# Reviewing a minibinder for a GntR-type helix-turn-helix domain

The starting design is a 94-residue helical minibinder against an HTH gntR-type domain-containing protein from Bacillota.

Target: MIISINEMSEIPIYQQIRNQIVQGISDGRLSPGEQLPTVRGLAEEIGINSMTVNKAYSLLKQEGYIFADRRSGARVRKEFAVTKGLSEKSKELLQQIISEAKVSGMTKEEFFEICGKLYE

Starting design: SKIDKELAREKLIEAVKKFREKAGIEDESVVKEMMEFFDEFFKESEEEISLEEFKDFVEMNGVVLSEYSEGNDEALDEFWDEMEDFIEEQAANQ

In silico complex, binder last:
Amino acid sequence: MIISINEMSEIPIYQQIRNQIVQGISDGRLSPGEQLPTVRGLAEEIGINSMTVNKAYSLLKQEGYIFADRRSGARVRKEFAVTKGLSEKSKELLQQIISEAKVSGMTKEEFFEICGKLYE
Amino acid sequence: SKIDKELAREKLIEAVKKFREKAGIEDESVVKEMMEFFDEFFKESEEEISLEEFKDFVEMNGVVLSEYSEGNDEALDEFWDEMEDFIEEQAANQ
């Protein structure tokens, strides 16, 4: 698994790990049921504290992306709880992004073009 | 439902120490690491924690023990059984 950490980012490292795993699931780079690296293994590979990786995995489990198998460790869920569209939290974050875009002078068409490329 | 934070912490320490001994692990780091995970996860709680959150913590963080066990399934199973029994006992006392 390839995880890239930006220590200069305002995004906490555990959040960066969580985000990249979610992206890997959405892109099909992590398959349903696939075993994630061990907490210690990933921490060593990236060169960070294992507590940071553990925090990211705990968040992923809480959000319903992975589950804990008692013997084999963390795995991508085989079935995700399907709620209609985005969570209320996600909608609030999207509104915040849209507001920032509008203040910067971005047109609706420019924003939709970005969304289209990211959705691919 | 709620459980005393220190009671949960002490039970976890006890269970992880038993696991370490049964698995034949000489390195105390597994106990220290698990306690650090617990303290960080529940740092916002002073005296009581949610039993549901504690169950979730055990489920996710107990898998770290599999990284130490080197295939010692018996030690892992005993850890899980002990924590499951403890959680069920606390839930029944509500």
């Amino acid at each position: 698994m390839i995880i890239s950490i930006n220590e200069m980012s305002e995004i906490p490292i555990y959040q960066q790990i969580r985000n990249q795993i979610v992206q890997g699931i959405s892109d099909g780079r992590l398959s349903p049921g696939e075993q994630l690296p061990t907490v210690r293994g990933l921490a060593e590979e990236i060169g960070i504290n294992s507590m940071t990786v553990n925090k990211a995995y705990s968040l992923l489990k809480q959000e319903g992306y992975i589950f804990a198998d008692r013997r084999s460790g963390a795995r991508v869920r085989k079935e995700f709880a399907v709620t209609k569209g985005l969570s209320e939290k996600s909608k609030e974050l999207l509104q915040q992004i849209i507001s920032e875009a509008k203040v910067s002078g971005m047109t609706k068409e420019e924003f939709f073009e970005i969304c289209g490329k990211l959705y691919e | 439902s709620k459980i005393d934070k220190e009671l949960a912490r002490e039970k976890l320490i006890e269970a992880v120490k038993k696991f370490r001994e049964k698995a034949g692990i000489e390195d105390e780091s597994v106990v220290k690491e698990m306690m650090e995970f617990f303290d960080e996860f529940f740092k916002e709680s002073e005296e009581e924690i949610s039993l549901e959150e504690f169950k979730d913590f055990v489920e996710m963080n107990g898998v770290v023990l599999s990284e130490y066990s080197e295939g010692n399934d018996e030690a892992l199973d005993e850890f899980w059984d002990e924590m499951e029994d403890f959680i069920e006992e606390q839930a029944a006392n509500q």

The binder's second helix lies against the target's Ser50, Met51 and Asn54. Its third runs past the target's Tyr57, Ser58, Lys61 and Ala68 to Arg40, and its fourth meets the target's Arg70 and Arg71. Every structure and outcome here is computed, with nothing measured in a laboratory. All changes are to the binder, and each trial is compared with the working design, initially the starting one.

## Trial 1

Glu36 to Arg, Phe37 to Leu and Asp77 to Arg are made together. Glu36 grazes the target's Met51, Phe37 rests on its Met51 and Asn54, and Asp77 pairs with its Arg71. Predicted affinity is lower, and the variant cannot be placed reliably. Charge repulsion at Arg77 and a smaller side chain at 37 are both plausible causes.

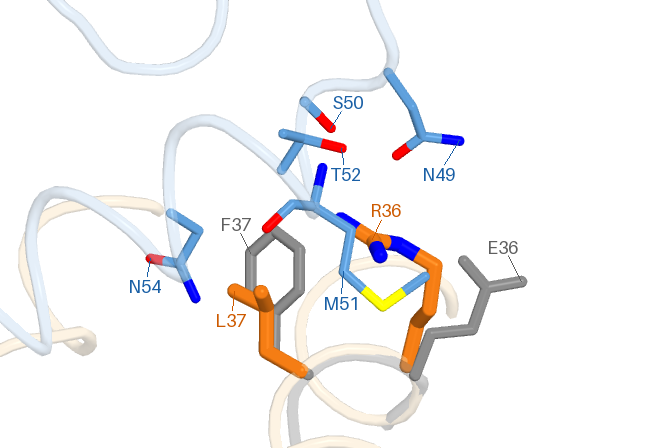
Phe37 to Leu and Glu36 to Arg are overlaid on the starting pose near the target's Ser50, Met51 and Asn54, with old side chains gray, new ones orange and target residues blue. Dashes in these pictures mark polar contacts in a single prediction; some don't hold up in repeat predictions, and the text doesn't count them.

## Trial 2

Phe41 to Tyr and Glu53 to Ile alter residues with no consistent target contact. The predicted effect is neutral. Neither replacement engages the target, which probably explains why, though binder Glu59 switches from the target's Lys61 to Arg70.

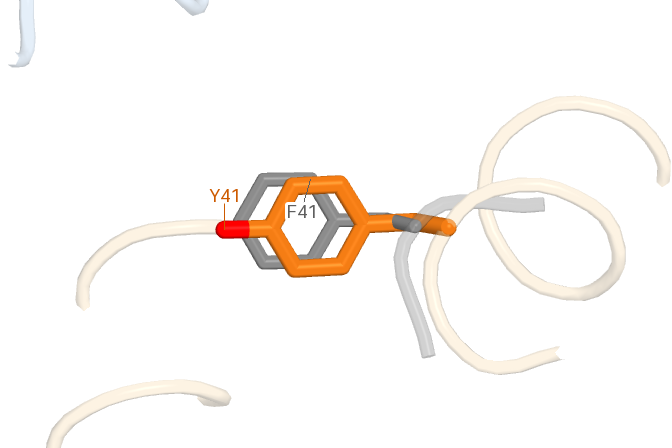
Phe41 to Tyr is shown, with no target residue close enough to draw.

## Trial 3

This trial combines Glu33 to Asp, Glu40 to Asp and Asp73 to Thr. The original residues respectively hydrogen-bond to the target's Ser50, lean on Met51 and form a salt bridge with Arg71. Predicted affinity holds level. Asp40 and Thr73 still touch their partners, but the hydrogen bond and salt bridge go, suggesting that neither is essential.

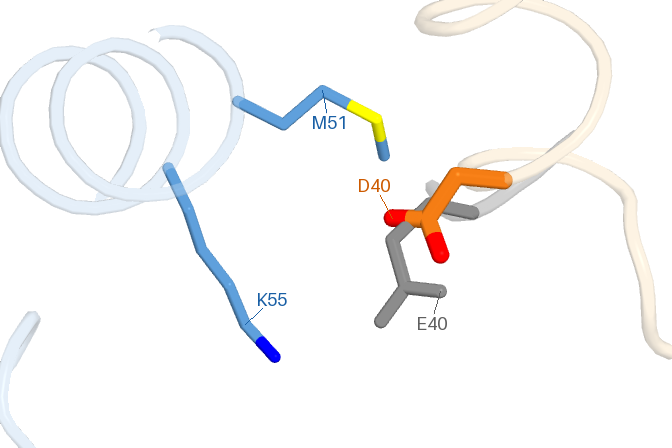
Glu40 to Asp appears beside the target's Met51 and Lys55.

## Trial 4

Phe37 to Val comes with Met60 to Glu. Phe37 covers the target's Met51 and Asn54, while Met60 nestles among its Tyr57, Ser58, Lys61 and Ala68. The variant is expected to be a much weaker binder, and its position is uncertain. Shrinking one hydrophobic contact while putting a charge into another probably undermines the center of the interface.

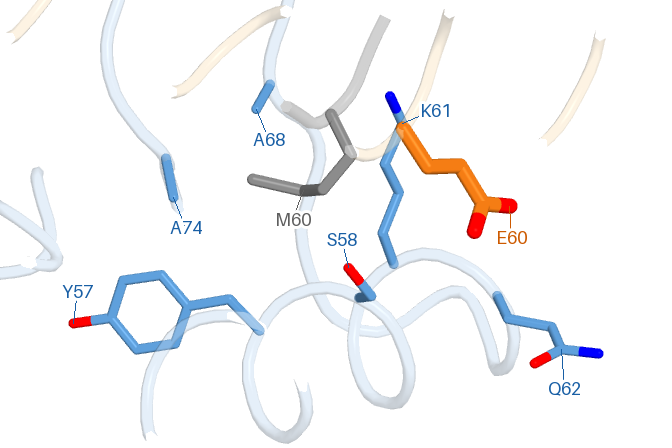
Met60 to Glu is shown among the target's Tyr57, Ser58, Lys61 and Ala68.

## Trial 5

The changes are Met60 to Val, Asn61 to His and Glu67 to Pro. Met60 sits against the target's Tyr57 patch, Asn61 hydrogen-bonds to its Asn54, and Glu67 bonds to the backbone of its Val39 and Arg40. The predicted effect is strongly negative, with no dependable arrangement. Proline may distort the third helix and valine may underfill the patch, but the causes cannot be separated.

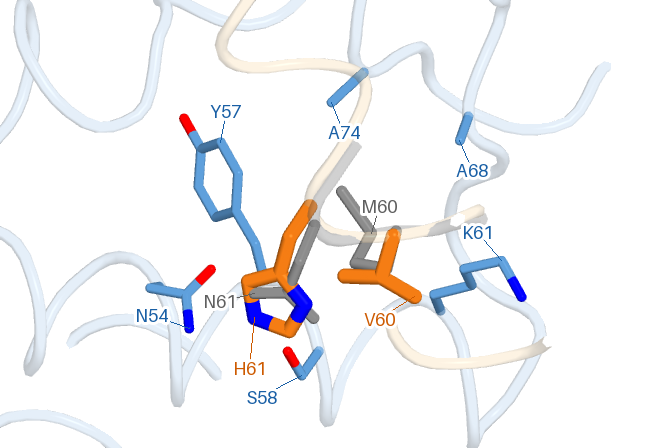
Met60 to Val and Asn61 to His appear near the target's Asn54, Tyr57 and Ser58.

## Trial 6

Phe37 to Tyr alters the ring on the target's Met51 and Asn54, and Tyr68 to Glu replaces the ring on its Arg40. Expected binding strength is about the same. Tyr37 keeps its packing and hydrogen-bonds to the target's Ser50, while Glu68 forms a salt bridge with Arg40. That arginine seems to accept either a ring or an acid.

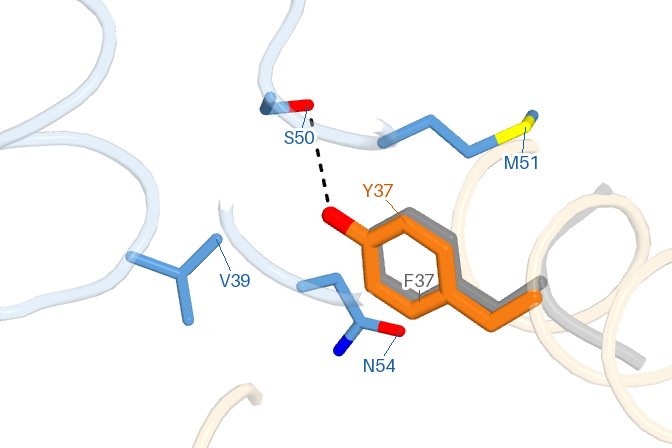
Phe37 to Tyr is shown with the target's Ser50, Met51 and Asn54.

## Trial 7

Met60 to Glu is paired with Asp73 to Lys. Met60 lies on the target's Tyr57 patch, and Asp73 pairs with its Arg71. Predicted affinity falls, and no trustworthy pose emerges. Both variants with Glu60 fare poorly, consistent with a cost for burying charge, although repulsion between Lys73 and the target's arginine could contribute here.

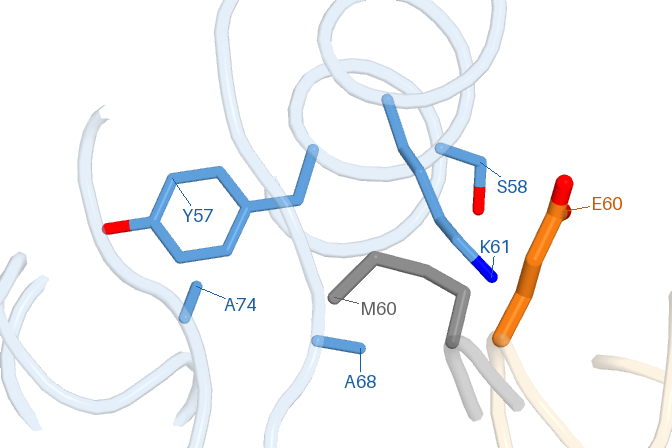
Met60 to Glu is drawn beside the target's Tyr57, Ser58 and Lys61.

## Trial 8

Asn61 to Gln lengthens the amide bonded to the target's Asn54, and Trp80 to Tyr trims the ring lying on its Arg70. Predicted affinity is much higher, and this becomes the working design.

Gln61 hydrogen-bonds to both Asn54 and Ser58 of the target, while Tyr80 stays on Arg70. Binder Asp77 gains a salt bridge with Arg70 as Asp73 loses its own with Arg71. The longer amide may seat the binder better by bridging successive turns of the target helix, but neither change is tested alone.

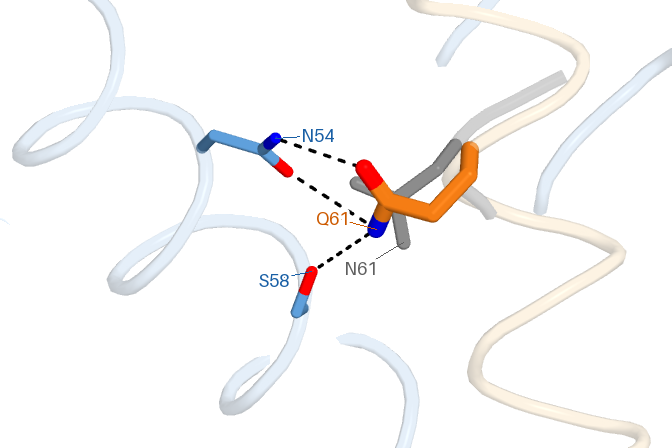
Asn61 to Gln appears with the target's Asn54 and Ser58.

## Trial 9

Phe37 to Tyr accompanies Met60 to Leu. Phe37 now touches the target's Met51, Asn54, Lys55 and Ser58, and Met60 its Tyr57 and Ser58. The predicted effect is negligible. Tyr37 bonds to the target's Ser50 but leaves Lys55 and Ser58. Leu60 keeps methionine's partners, suggesting that a similarly sized hydrophobic residue suffices.

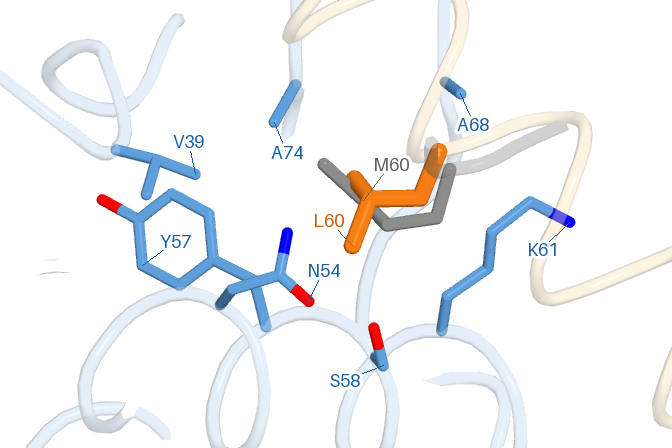
Met60 to Leu is shown near the target's Tyr57 and Ser58.

## Trial 10

Glu36 to Gly, Glu53 to Ile and Asp56 to Asn remove three acids. Glu36 only brushes the target's Met51, Glu53 now hydrogen-bonds to its Gln62, and Asp56 forms a salt bridge with its Lys61. The variant is expected to be a stronger binder and takes over as the working design.

Ile53 and Asn56 both pack against the target's Gln62, and Asn56 hydrogen-bonds to Lys61. Gly36 remains peripheral, while binder Glu33 gains a salt bridge with the target's Arg40. Neutral side chains may be easier to bury beside Gln62, though the credit belongs to the set.

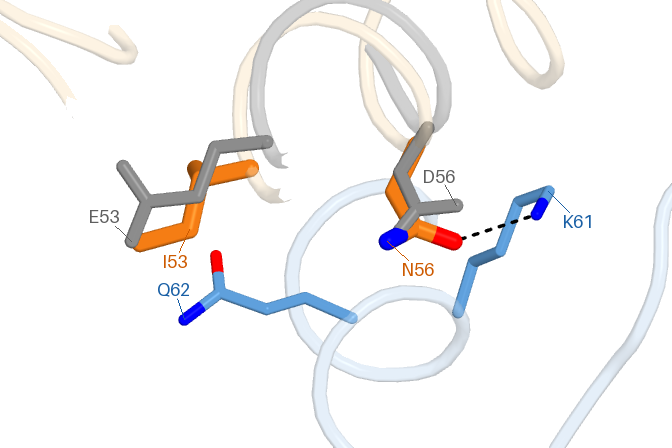
Asp56 to Asn and Glu53 to Ile appear beside the target's Lys61 and Gln62.

## Trial 11

Phe37 to Tyr and Phe41 to Tyr join Ser66 to Ala. Phe37 covers the target's Ser50, Met51 and Asn54, Phe41 now rests on its Lys55, Ser58 and Leu59, and Ser66 skims its Arg70. Predicted affinity is essentially unchanged. Ala66 stays marginal, and both rings keep their packing, with Tyr37 bonding to the target's Ser50 and Tyr41 to Gln62 and the Ser58 backbone. The new bonds may only repay the cost of taking the hydroxyls out of water.

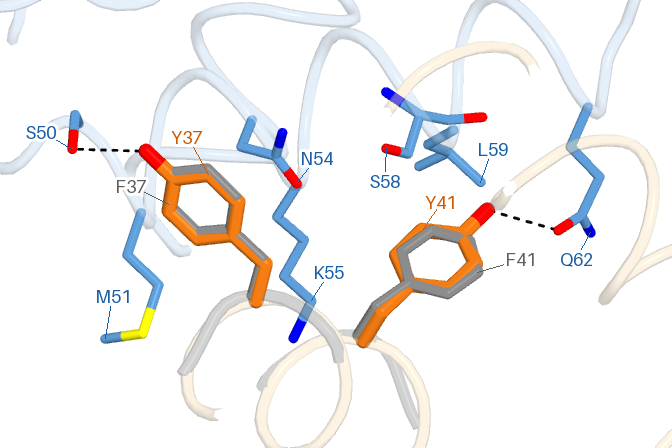
Phe41 to Tyr and Phe37 to Tyr are shown along the target from Ser50 to Gln62.

## Trial 12

Phe37 to Tyr and Phe41 to Tyr, at the rings on the target's Met51 and Leu59, come with Met60 to Leu, against its Tyr57 and Ser58. The variant is expected to bind about as well. The tyrosines make the same hydrogen bonds and Leu60 retains its partners, so the hydrophobic core appears intact.

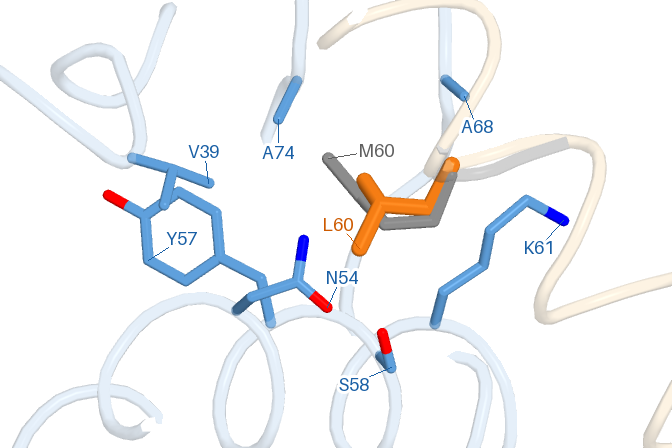
Met60 to Leu is drawn with the target's Tyr57, Ser58 and neighbors.

## Trial 13

The changes are Phe41 to Asn, Asn56 to Asp and Asn72 to Asp. Phe41 spans the target's Lys55, Ser58 and Leu59, Asn56 meets its Lys61 and Gln62, and Asn72 has no regular partner. Predicted affinity is far lower. Asn41 reaches only Lys55, Asp56 regains the Lys61 salt bridge but leaves Gln62, and Asp72 stays unengaged. Lost packing at 41 and 56 is a likely cause.

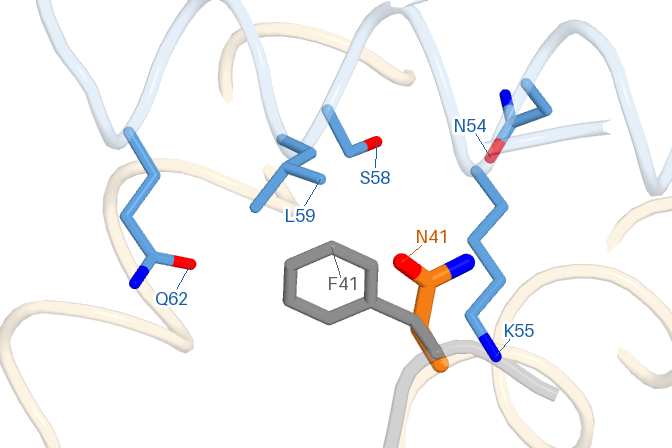
Phe41 to Asn appears near the target's Lys55, Ser58 and Leu59.

## Trial 14

Leu7 to Ala, away from the interface, joins Phe37 to Tyr and Phe41 to Tyr, which alter the rings on the target's Met51 and Leu59. The predicted effect is neutral. The tyrosines bond as before and Ala7 finds no partner, so position 7 seems to matter little here.

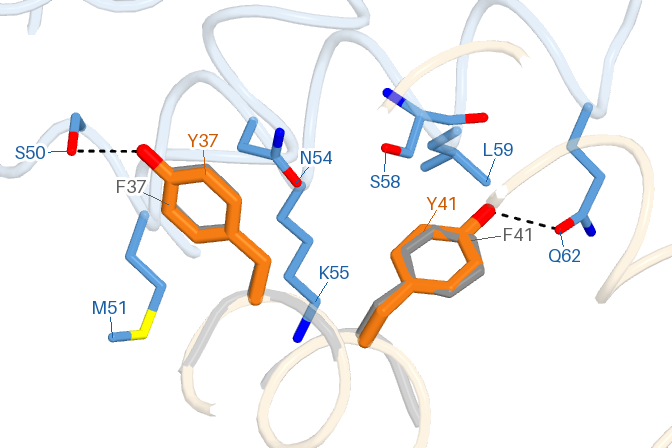
Phe41 to Tyr and Phe37 to Tyr are drawn with the target's Ser50, Met51, Leu59 and Gln62.

## Trial 15

Met34 to Phe changes a residue without lasting target contact, and Phe37 to Tyr the ring over the target's Ser50, Met51 and Asn54. Predicted affinity hardly moves. Tyr37 bonds to Ser50, and Phe34 does not engage the target, so its bulk apparently adds nothing.

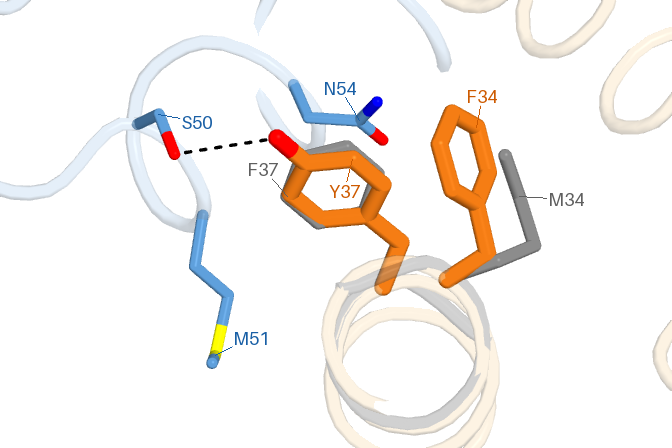
Phe37 to Tyr and Met34 to Phe appear with the target's Ser50, Met51 and Asn54.

## Trial 16

Phe37 to Tyr and Phe41 to Tyr are tried on their own, at the rings covering the target from Ser50 to Leu59. Expected binding strength is similar. Packing persists, and hydrogen bonds form to the target's Ser50, Gln62 and the backbone of Ser58 and Leu59. The rings therefore seem to matter more than the hydroxyls.

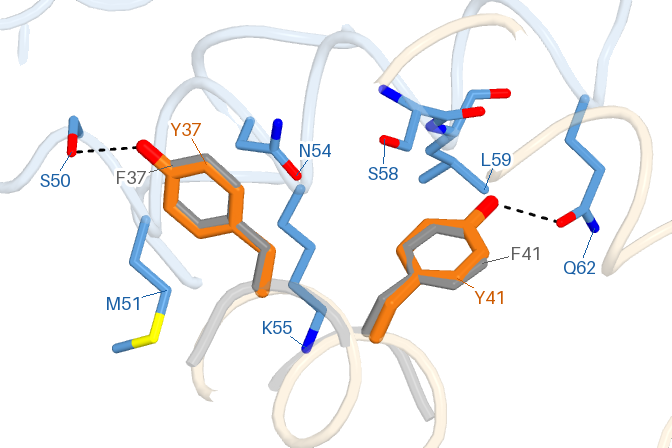
Phe41 to Tyr and Phe37 to Tyr are shown beside the target's Ser50, Ser58, Leu59 and Gln62.

## Trial 17

Phe41 to Met is combined with Asn56 to Asp. Phe41 lies across the target's Lys55, Ser58 and Leu59, and Asn56 contacts its Lys61 and Gln62. The predicted effect is negative. Met41 keeps Ser58 and Leu59 but loses Lys55, while Asp56 pairs with Lys61 and still touches Gln62. The milder drop than in trial 13 fits methionine partly replacing the ring, but Asp56 could contribute to both losses.

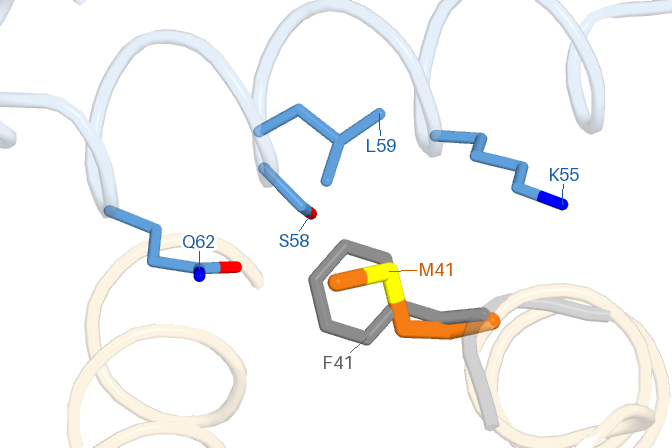
Phe41 to Met appears with the target's Lys55, Ser58, Leu59 and Gln62.

## What the predictions favor

The best design comes from trial 10 and carries Glu36 to Gly, Glu53 to Ile, Asp56 to Asn, Asn61 to Gln and Trp80 to Tyr. Its interface is confidently modelled, and its predicted affinity is far above the start's.

Final design: SKIDKELAREKLIEAVKKFREKAGIEDESVVKEMMGFFDEFFKESEEEISLEIFKNFVEMQGVVLSEYSEGNDEALDEFYDEMEDFIEEQAANQ

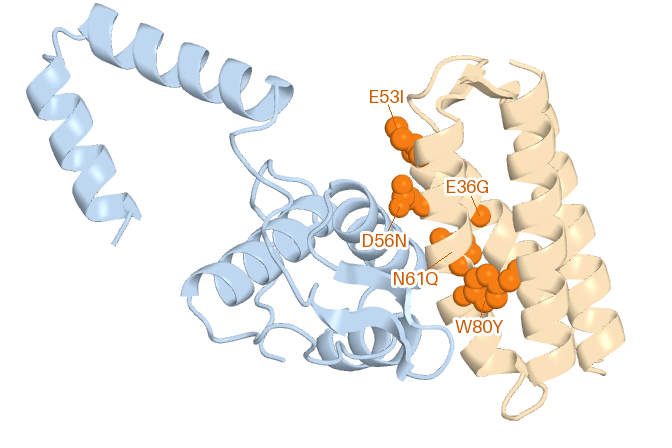
The whole final complex shows the target in pale blue, the binder in pale orange and side chains differing from the start as orange spheres.

The predictions favor a binder that covers the target helix from Ser50 to Gln62. That means aromatic rings at binder positions 37 and 41, where Phe and Tyr perform alike, and Met or Leu at 60 against the target's Tyr57. They also favor binder Gln61 bridging the target's Asn54 and Ser58, and neutral Ile53 and Asn56 beside its Gln62, though each arrives with other changes. Around this core, binder Asp77, Tyr80 and Glu84 surround the target's Arg70, while binder Glu33 and Tyr68 meet its Arg40.

The features to avoid, all seen only in combinations, are nonaromatic residues at binder positions 37 and 41, Glu or Val at 60, a return to Asp at 56, proline in the third helix, and positive charges facing the target's Arg70 and Arg71.